# Exploring a nanobody interface with a staphylococcal UPF0435 protein

The target is UPF0435 protein C273_08521 from Staphylococcus.

Target sequence: MAKNIEDMIIDIRERLNLVNQGVLDPESFSEEDKSEIEEIHSFVSSKDNFTPSEMSAITEALGQLRK

Starting nanobody, numbered sequentially along its chain: QVQLQESGGGLVQPGGSLRLSCAASGFTYRVLNFSWVRQAPGEGREWVSDIDGIDGRPFYADSVKGRFTIARDNVKNTLYLLMDSLKSDDTAVYYCARTLPLSDDPSEIVVLHWGQGTQVTVSS

A model of the two together, with the target as the first chain:
Amino acid sequence: MAKNIEDMIIDIRERLNLVNQGVLDPESFSEEDKSEIEEIHSFVSSKDNFTPSEMSAITEALGQLRK
Amino acid sequence: QVQLQESGGGLVQPGGSLRLSCAASGFTYRVLNFSWVRQAPGEGREWVSDIDGIDGRPFYADSVKGRFTIARDNVKNTLYLLMDSLKSDDTAVYYCARTLPLSDDPSEIVVLHWGQGTQVTVSS
């Protein structure tokens, strides 16, 4: 089931309680990124709490996808 | 969805060798990694090796450096772990895992999806 990339990024930002929108701007991603964004979104949606290490790893991975 | 299926486990004598395989599907090669993680009886899960999603660079836990080799076949979408000089304390279930890129501390690896595991037993 395909989800909109922008909706997934917005949901990830909300679940991680991020304050810096410049890192995870929903418009910065393309369809080539969709499969890995879905993998990350599924993980983020599977739990309620994240350690600082998990949050850092998620934001770094999404940052690398934007290139 | 990502699917991971390990194979190649078995019983081997100390000093022996095995090659583990992980057939992977449902993914694209962008930034996310694949890793091998093992769990010995009564122990927590221990990261063994990782292959970087972007440049394919291998990384190893100190306990296996020089004995294990991770490799990736991008045509067959298969991850390998070549294990040489096996010791009894290498006995474990070995999992293929889909992971976030490694941080500065590989003990803090984040697993997105686990395979089913394959048993490796090193016994005389």
């Amino acid at each position: 089931m395909a989800k909109n990339i922008e909706d997934m990024i917005i949901d990830i930002r909300e679940r991680l309680n991020l304050v810096n929108q410049g890192v995870l701007d929903p418009e910065s991603f393309s369809e080539e990124d969709k499969s890995e964004i879905e993998e990350i979104h599924s993980f983020v949606s599977s739990k309620d709490n994240f350690t600082p290490s998990e949050m850092s790893a998620i934001t770094e991975a999404l940052g690398q996808l934007r290139k | 969805q990502v699917q991971l299926q390990e194979s190649g486990g078995g019983l081997v004598q100390p000093g022996g060798s095995l090659r583990l395989s992980c057939a992977a599907s449902g993914f694209t090669y962008r930034v996310l990694n694949f890793s091998w993680v093992r769990q010995a009886p009564g122990e927590g899960r221990e990261w063994v090796s990782d292959i970087d999603g972007i440049d394919g660079r291998p990384f190893y836990a100190d306990s296996v450096k020089g004995r294990f080799t991770i490799a990736r076949d991008n045509v067959k979408n298969t991850l390998y772990l070549l294990m040489d000089s096996l010791k009894s304390d290498d006995t474990a279930v070995y999992y293929c895992a889909r992971t976030l890129p490694l941080s500065d501390d590989p003990s803090e690896i984040v697993v997105l999806h686990w395979g089913q595991g394959t048993q490796v037993t090193v016994s005389s």

All structures and binding outcomes here are computed predictions, not measurements.

## CDR1 and CDR3 against the target's helices

Binder Leu32 in CDR1 rests against target Glu36, Glu39 and Ile40, and its backbone hydrogen-bonds to Glu36. Would p.Leu32Phe make a poorer binder?

Yes, it is predicted to be poorer. The ring reaches target Ala61, but the backbone bonds from binder positions 30 and 32 to Glu36 disappear. The extra bulk probably displaces the loop.

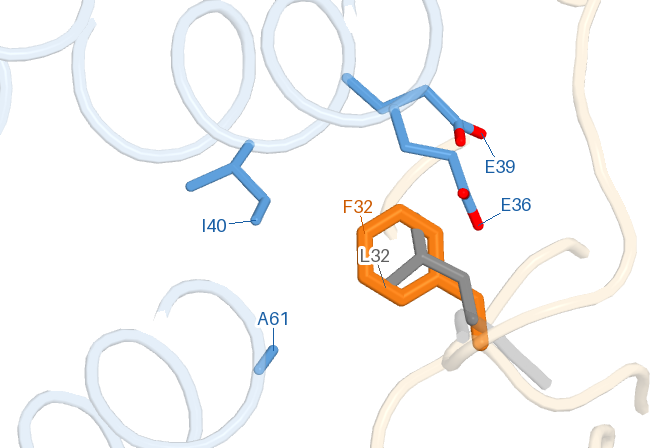
The p.Leu32Phe replacement, old side chain gray and new one orange, with target Glu36, Glu39, Ile40 and Ala61 in blue. These views use one predicted model apiece and draw its polar contacts as dashes; a bond that most other predictions lack is treated as absent in the text.

Binder Tyr29 only grazes target Glu36. How does p.Tyr29Thr compare with the parent sequence, meaning the best design so far?

Predicted binding is about the same, and the parent sequence stays. Threonine also just brushes Glu36, suggesting that the ring adds little direct contact.

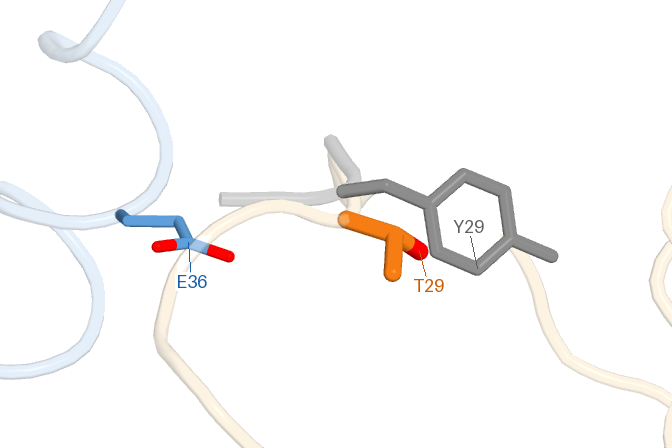
The p.Tyr29Thr replacement beside target Glu36.

In CDR3, binder Val110 lies against target Phe43 and Glu54. Is p.Val110Leu an improvement?

Yes, a predicted improvement, and it joins the parent sequence. Leucine keeps those contacts and adds target Ile58, so its longer side chain probably fills this hydrophobic patch better.

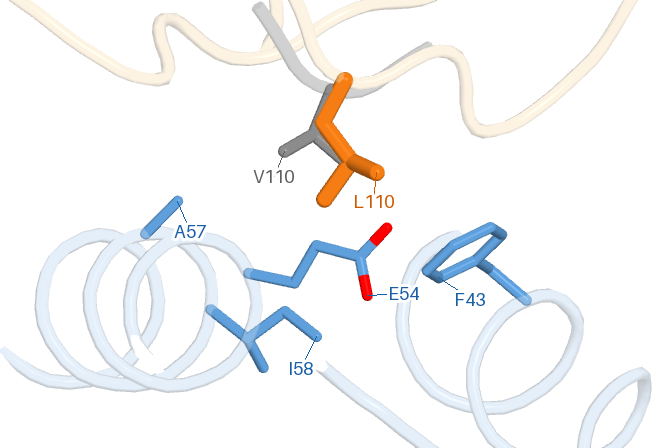
The p.Val110Leu replacement with target Phe43, Glu54, Ala57 and Ile58.

Binder Leu32 now touches target Glu36 and Glu39, while Ile54 in CDR2 has no consistent partner. Is it true that p.Leu32Gln/p.Ile54Trp would cost binding?

True: the predicted loss is large, and the nanobody cannot be placed reliably. Polar glutamine, bulky tryptophan or both could be responsible.

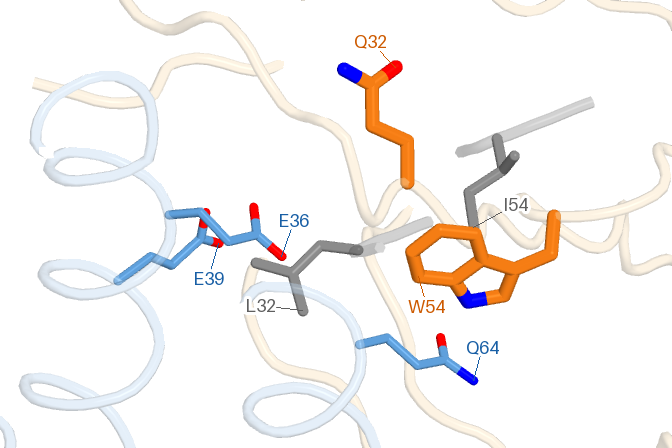
The p.Leu32Gln/p.Ile54Trp replacements with target Glu36, Glu39 and Gln64.

Binder Val31 contacts target Ala61, Gln64 and Leu65, with a backbone hydrogen bond to Glu36. Is p.Val31Lys better, worse or a tie?

It is a computed tie, so valine stays. Lysine keeps the backbone bond and the Leu65 contact, and forms a salt bridge with target Asp33 that may offset the lost packing.

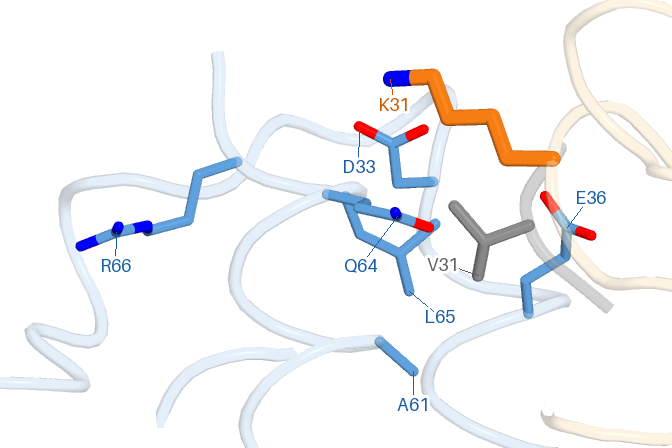
The p.Val31Lys replacement with target Asp33, Glu36, Ala61, Gln64 and Leu65.

Binder Leu110 sits against target Phe43, Glu54 and Ile58. How does p.Leu110Tyr alter the interaction?

The modelled interaction is greatly diminished, with no dependable arrangement of the complex. A patch that accommodates valine and leucine may lack room for a rigid ring with a polar tip.

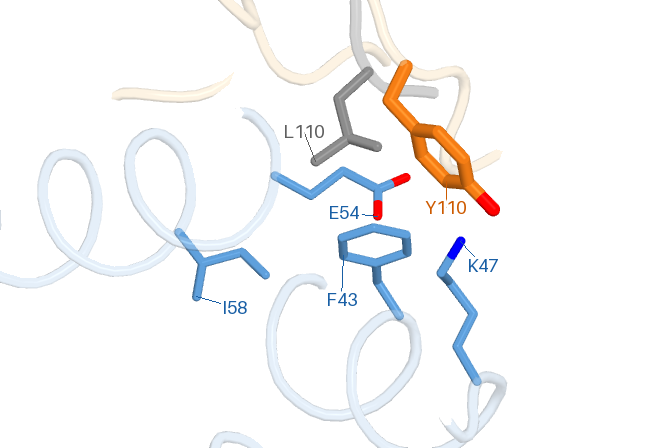
The p.Leu110Tyr replacement with target Phe43, Lys47, Glu54 and Ile58.

Binder Val31 and Leu32 both hydrogen-bond to target Glu36 through their backbones. Would p.Val31Asn/p.Leu32Lys leave a poorer binder?

Yes, a far poorer one in the prediction. Lysine forms a salt bridge with Glu36, but the backbone bonds from binder positions 30 to 32 vanish, and asparagine merely skims target Gln64. The charge pair apparently cannot make up for this, though neither replacement can be blamed alone.

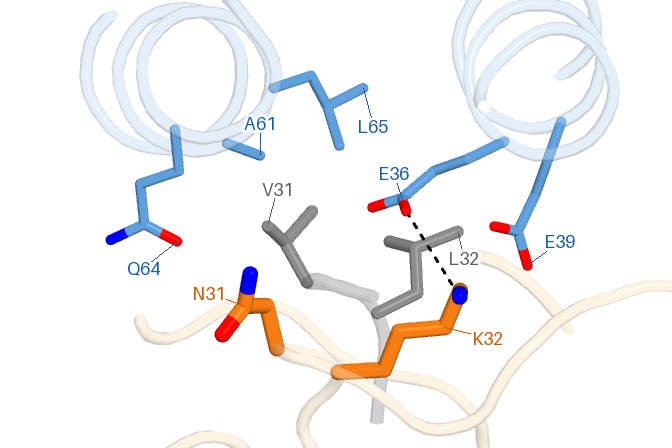
The p.Val31Asn/p.Leu32Lys replacements with target Glu36, Glu39, Ala61, Gln64 and Leu65.

Binder Leu32 meets target Glu36 and Glu39, and binder Leu102 meets target Ser53 and Glu54. How does p.Leu32Lys/p.Leu102Ser bind compared with the parent sequence?

It is expected to bind much more weakly, and no trustworthy complex emerges. Both loops trade a hydrophobic contact residue for a polar one, so either change could contribute.

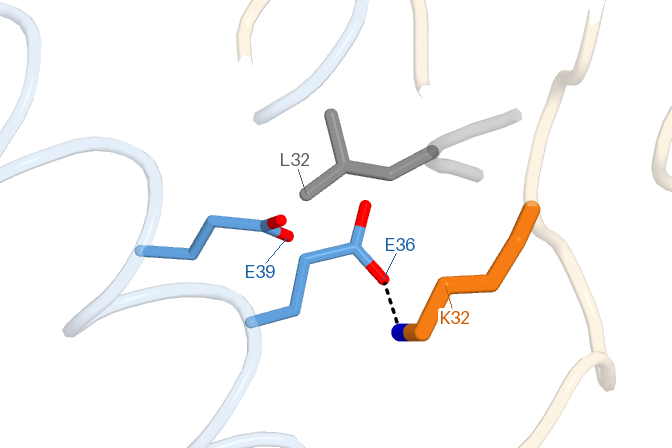
The p.Leu32Lys replacement with target Glu36 and Glu39.

Binder Leu112 leans on target Ile40 and Phe43. Does p.Leu112Trp improve on the parent sequence?

No, it is predicted to be a large step backward, leaving the nanobody's position uncertain. Tryptophan is hydrophobic too, but is probably too large for this spot.

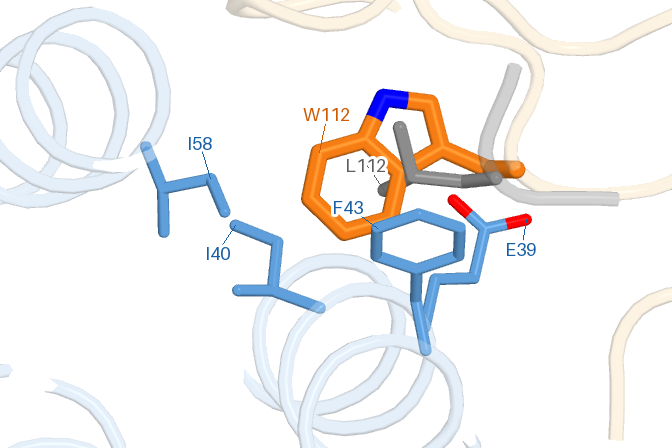
The p.Leu112Trp replacement with target Glu39, Ile40, Phe43 and Ile58.

Binder Thr28 lightly touches target Glu32, Ser35 and Glu36, while binder Leu32 contacts Glu36 and Glu39. Is it true that p.Thr28Ser/p.Leu32Val sacrifices binding?

False: the design gains predicted binding, and both replacements are carried forward. Serine hydrogen-bonds to Glu36 and, through its backbone, to Ser35. Valine gives up Glu39 but keeps the packing and backbone bond with Glu36. Smaller side chains may let the loop settle better, although their separate contributions are unknown.

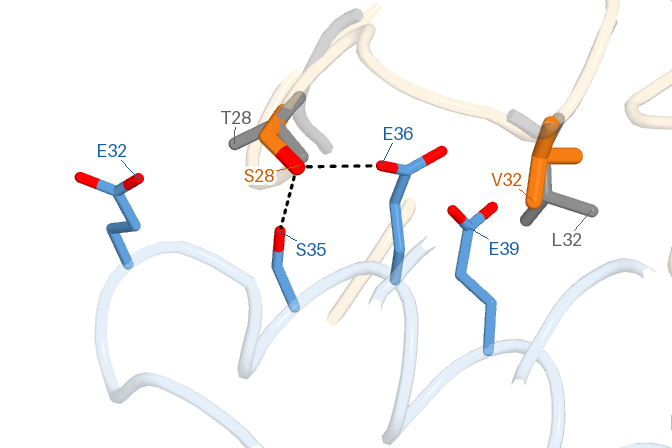
The p.Thr28Ser/p.Leu32Val replacements with target Glu32, Ser35, Glu36 and Glu39.

## CDR3 and CDR2

Binder Pro101 makes only glancing contact with target Ala57. Is p.Pro101Lys better, worse or a tie?

The prediction is a tie, and proline stays. Lysine scarcely reaches Ala57 either, which suggests that this position is peripheral.

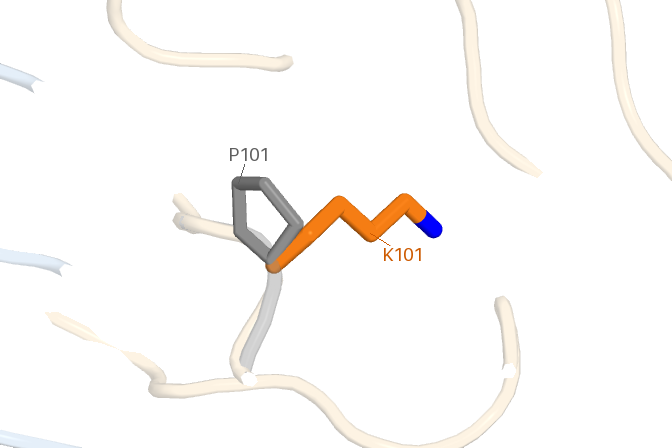
The p.Pro101Lys replacement, with no target residue near enough to draw.

Binder Leu110 and Leu112 both touch target Phe43, and Leu110 also meets target Glu54 and Ile58. What does p.Leu110Lys/p.Leu112Met do to the interaction?

It sharply diminishes the computed interaction, and no reliable binding geometry remains. A charge on the hydrophobic patch is a plausible cause, but methionine may also play a part.

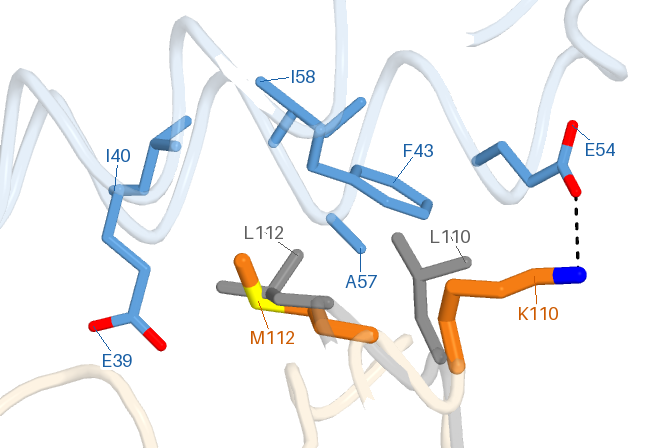
The p.Leu110Lys/p.Leu112Met replacements with target Ile40, Phe43, Glu54 and Ile58.

Binder Asp52 in CDR2 makes no lasting contact with the target. Would p.Asp52Ser make a poorer binder?

No, it is predicted to be better and becomes the parent sequence. Serine has no steady partner either. Elsewhere, binder Phe27 gains a backbone bond to target Ser35 and binder Leu100 reaches target Ile58, while binder Ser28 loses its bonds to Ser35 and Glu36. These shifts do not clearly explain the gain, though removing a negative charge may ease repulsion from the acidic target surface.

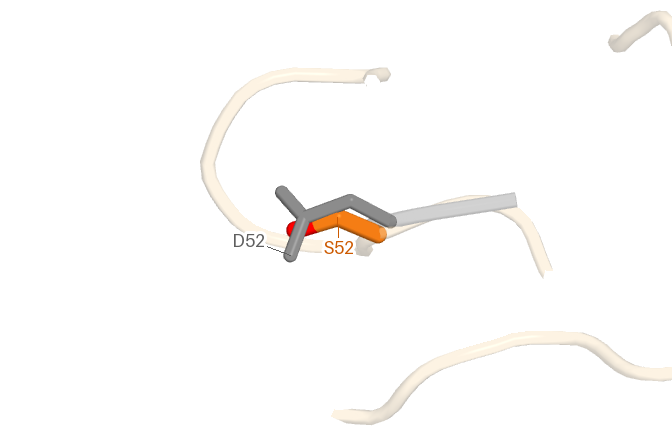
The p.Asp52Ser replacement, with no target residue close enough to show.

## Around the target's Glu36 and Glu39

Binder Tyr29 brushes target Glu36 and Glu39. How does p.Tyr29Phe bind compared with the parent sequence?

It is modelled to bind more weakly. Phenylalanine still grazes Glu36, but binder Phe27, Ser28 and His113 lose hydrogen bonds to the target. The cause is unclear, since threonine was tolerated here in an earlier parent sequence.

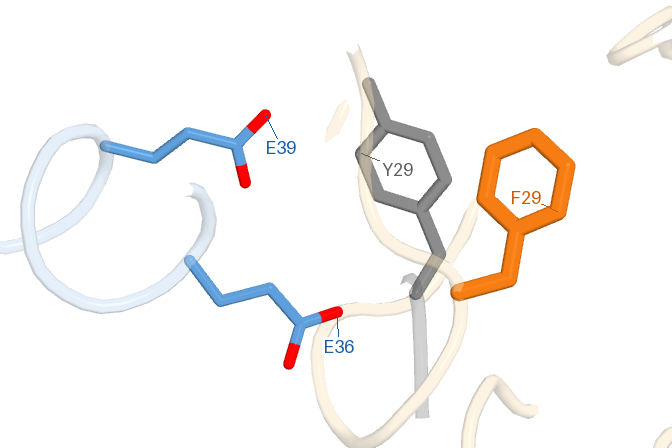
The p.Tyr29Phe replacement with target Glu36 and Glu39.

Binder Val32 nestles against target Glu36 and bonds to it through the backbone. Is p.Val32Arg an improvement?

No, predicted binding falls steeply. Arginine forms salt bridges with target Glu36 and Glu39, yet the backbone bond to Glu36 goes, as do hydrogen bonds from binder Phe27 and Ser28. As with phenylalanine and lysine, a large side chain seems to unseat the loop, even when its charge complements the target.

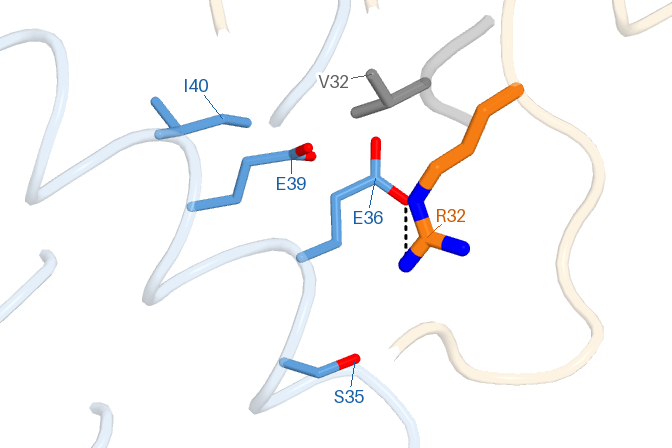
The p.Val32Arg replacement with target Ser35, Glu36, Glu39 and Ile40.

Binder Arg98 in CDR3 forms salt bridges with target Glu36 and Glu39. Is it true that p.Arg98Lys would cost binding?

True, some predicted binding is lost. Lysine keeps only the Glu39 bridge, probably because its amine cannot span the glutamates as arginine's broad guanidinium group does.

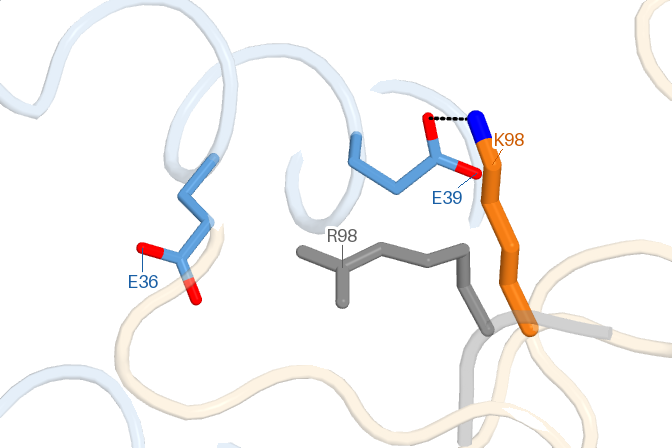
The p.Arg98Lys replacement with target Glu36 and Glu39.

Binder Ser28 now hydrogen-bonds to the backbone of target Glu32. Is p.Ser28Gly better, worse or a tie?

It is a predicted tie, so serine stays. Glycine loses that bond and only skims target Ser35 and Glu36. The bond may matter little, or new contacts from binder Phe27 and Leu112 to target Glu39 may compensate.

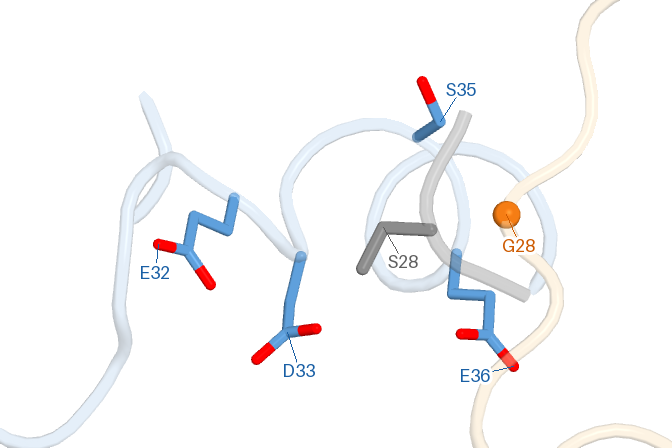
The p.Ser28Gly replacement with target Glu32, Asp33, Ser35 and Glu36.

Binder His113 lies against target Glu39 and hydrogen-bonds to it. How does p.His113Ile alter the interaction?

The computed interaction is essentially unaltered, and histidine is kept. Isoleucine retains the packing without the hydrogen bond, suggesting that the bond is dispensable.

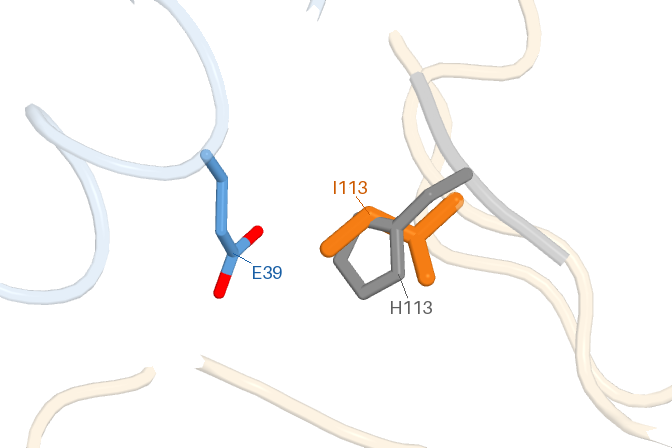
The p.His113Ile replacement beside target Glu39.

## The whole interface

The best design carries p.Thr28Ser/p.Leu32Val/p.Asp52Ser/p.Val110Leu. It is predicted to bind far better than the starting nanobody, with a confidently modelled interface.

Its sequence: QVQLQESGGGLVQPGGSLRLSCAASGFSYRVVNFSWVRQAPGEGREWVSDISGIDGRPFYADSVKGRFTIARDNVKNTLYLLMDSLKSDDTAVYYCARTLPLSDDPSEILVLHWGQGTQVTVSS

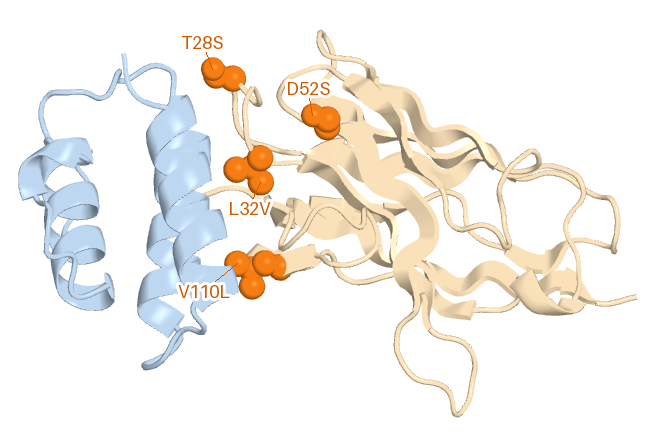
The final complex, with the target pale blue, the binder pale orange and side chains that differ from the start as orange spheres.

On the target's acidic face, the predictions favor a CDR1 whose backbone at positions 30 to 32 bonds to target Glu36. Binder position 32 suits a compact aliphatic residue, with valine alongside Ser28 faring best. Every design with phenylalanine, glutamine, lysine or arginine at position 32 does worse. Positive charge fits at particular places: binder Arg30 pairs with target Asp33, and binder position 98 prefers arginine to lysine for bridging target Glu36 and Glu39. Serine is favored over aspartate at binder position 52, and tyrosine over phenylalanine at 29.

On the hydrophobic surface around target Phe43, Ala57, Ile58 and Ala61, the predictions favor medium aliphatic side chains, supplied by binder Leu100, Leu110 and Leu112, with Leu102 alongside. Binder positions 28, 31, 101 and 113 allow some variation. The main things to avoid are large rings at binder positions 110 and 112, probably charge at 110, and salt bridges gained at the expense of CDR1's backbone bonds.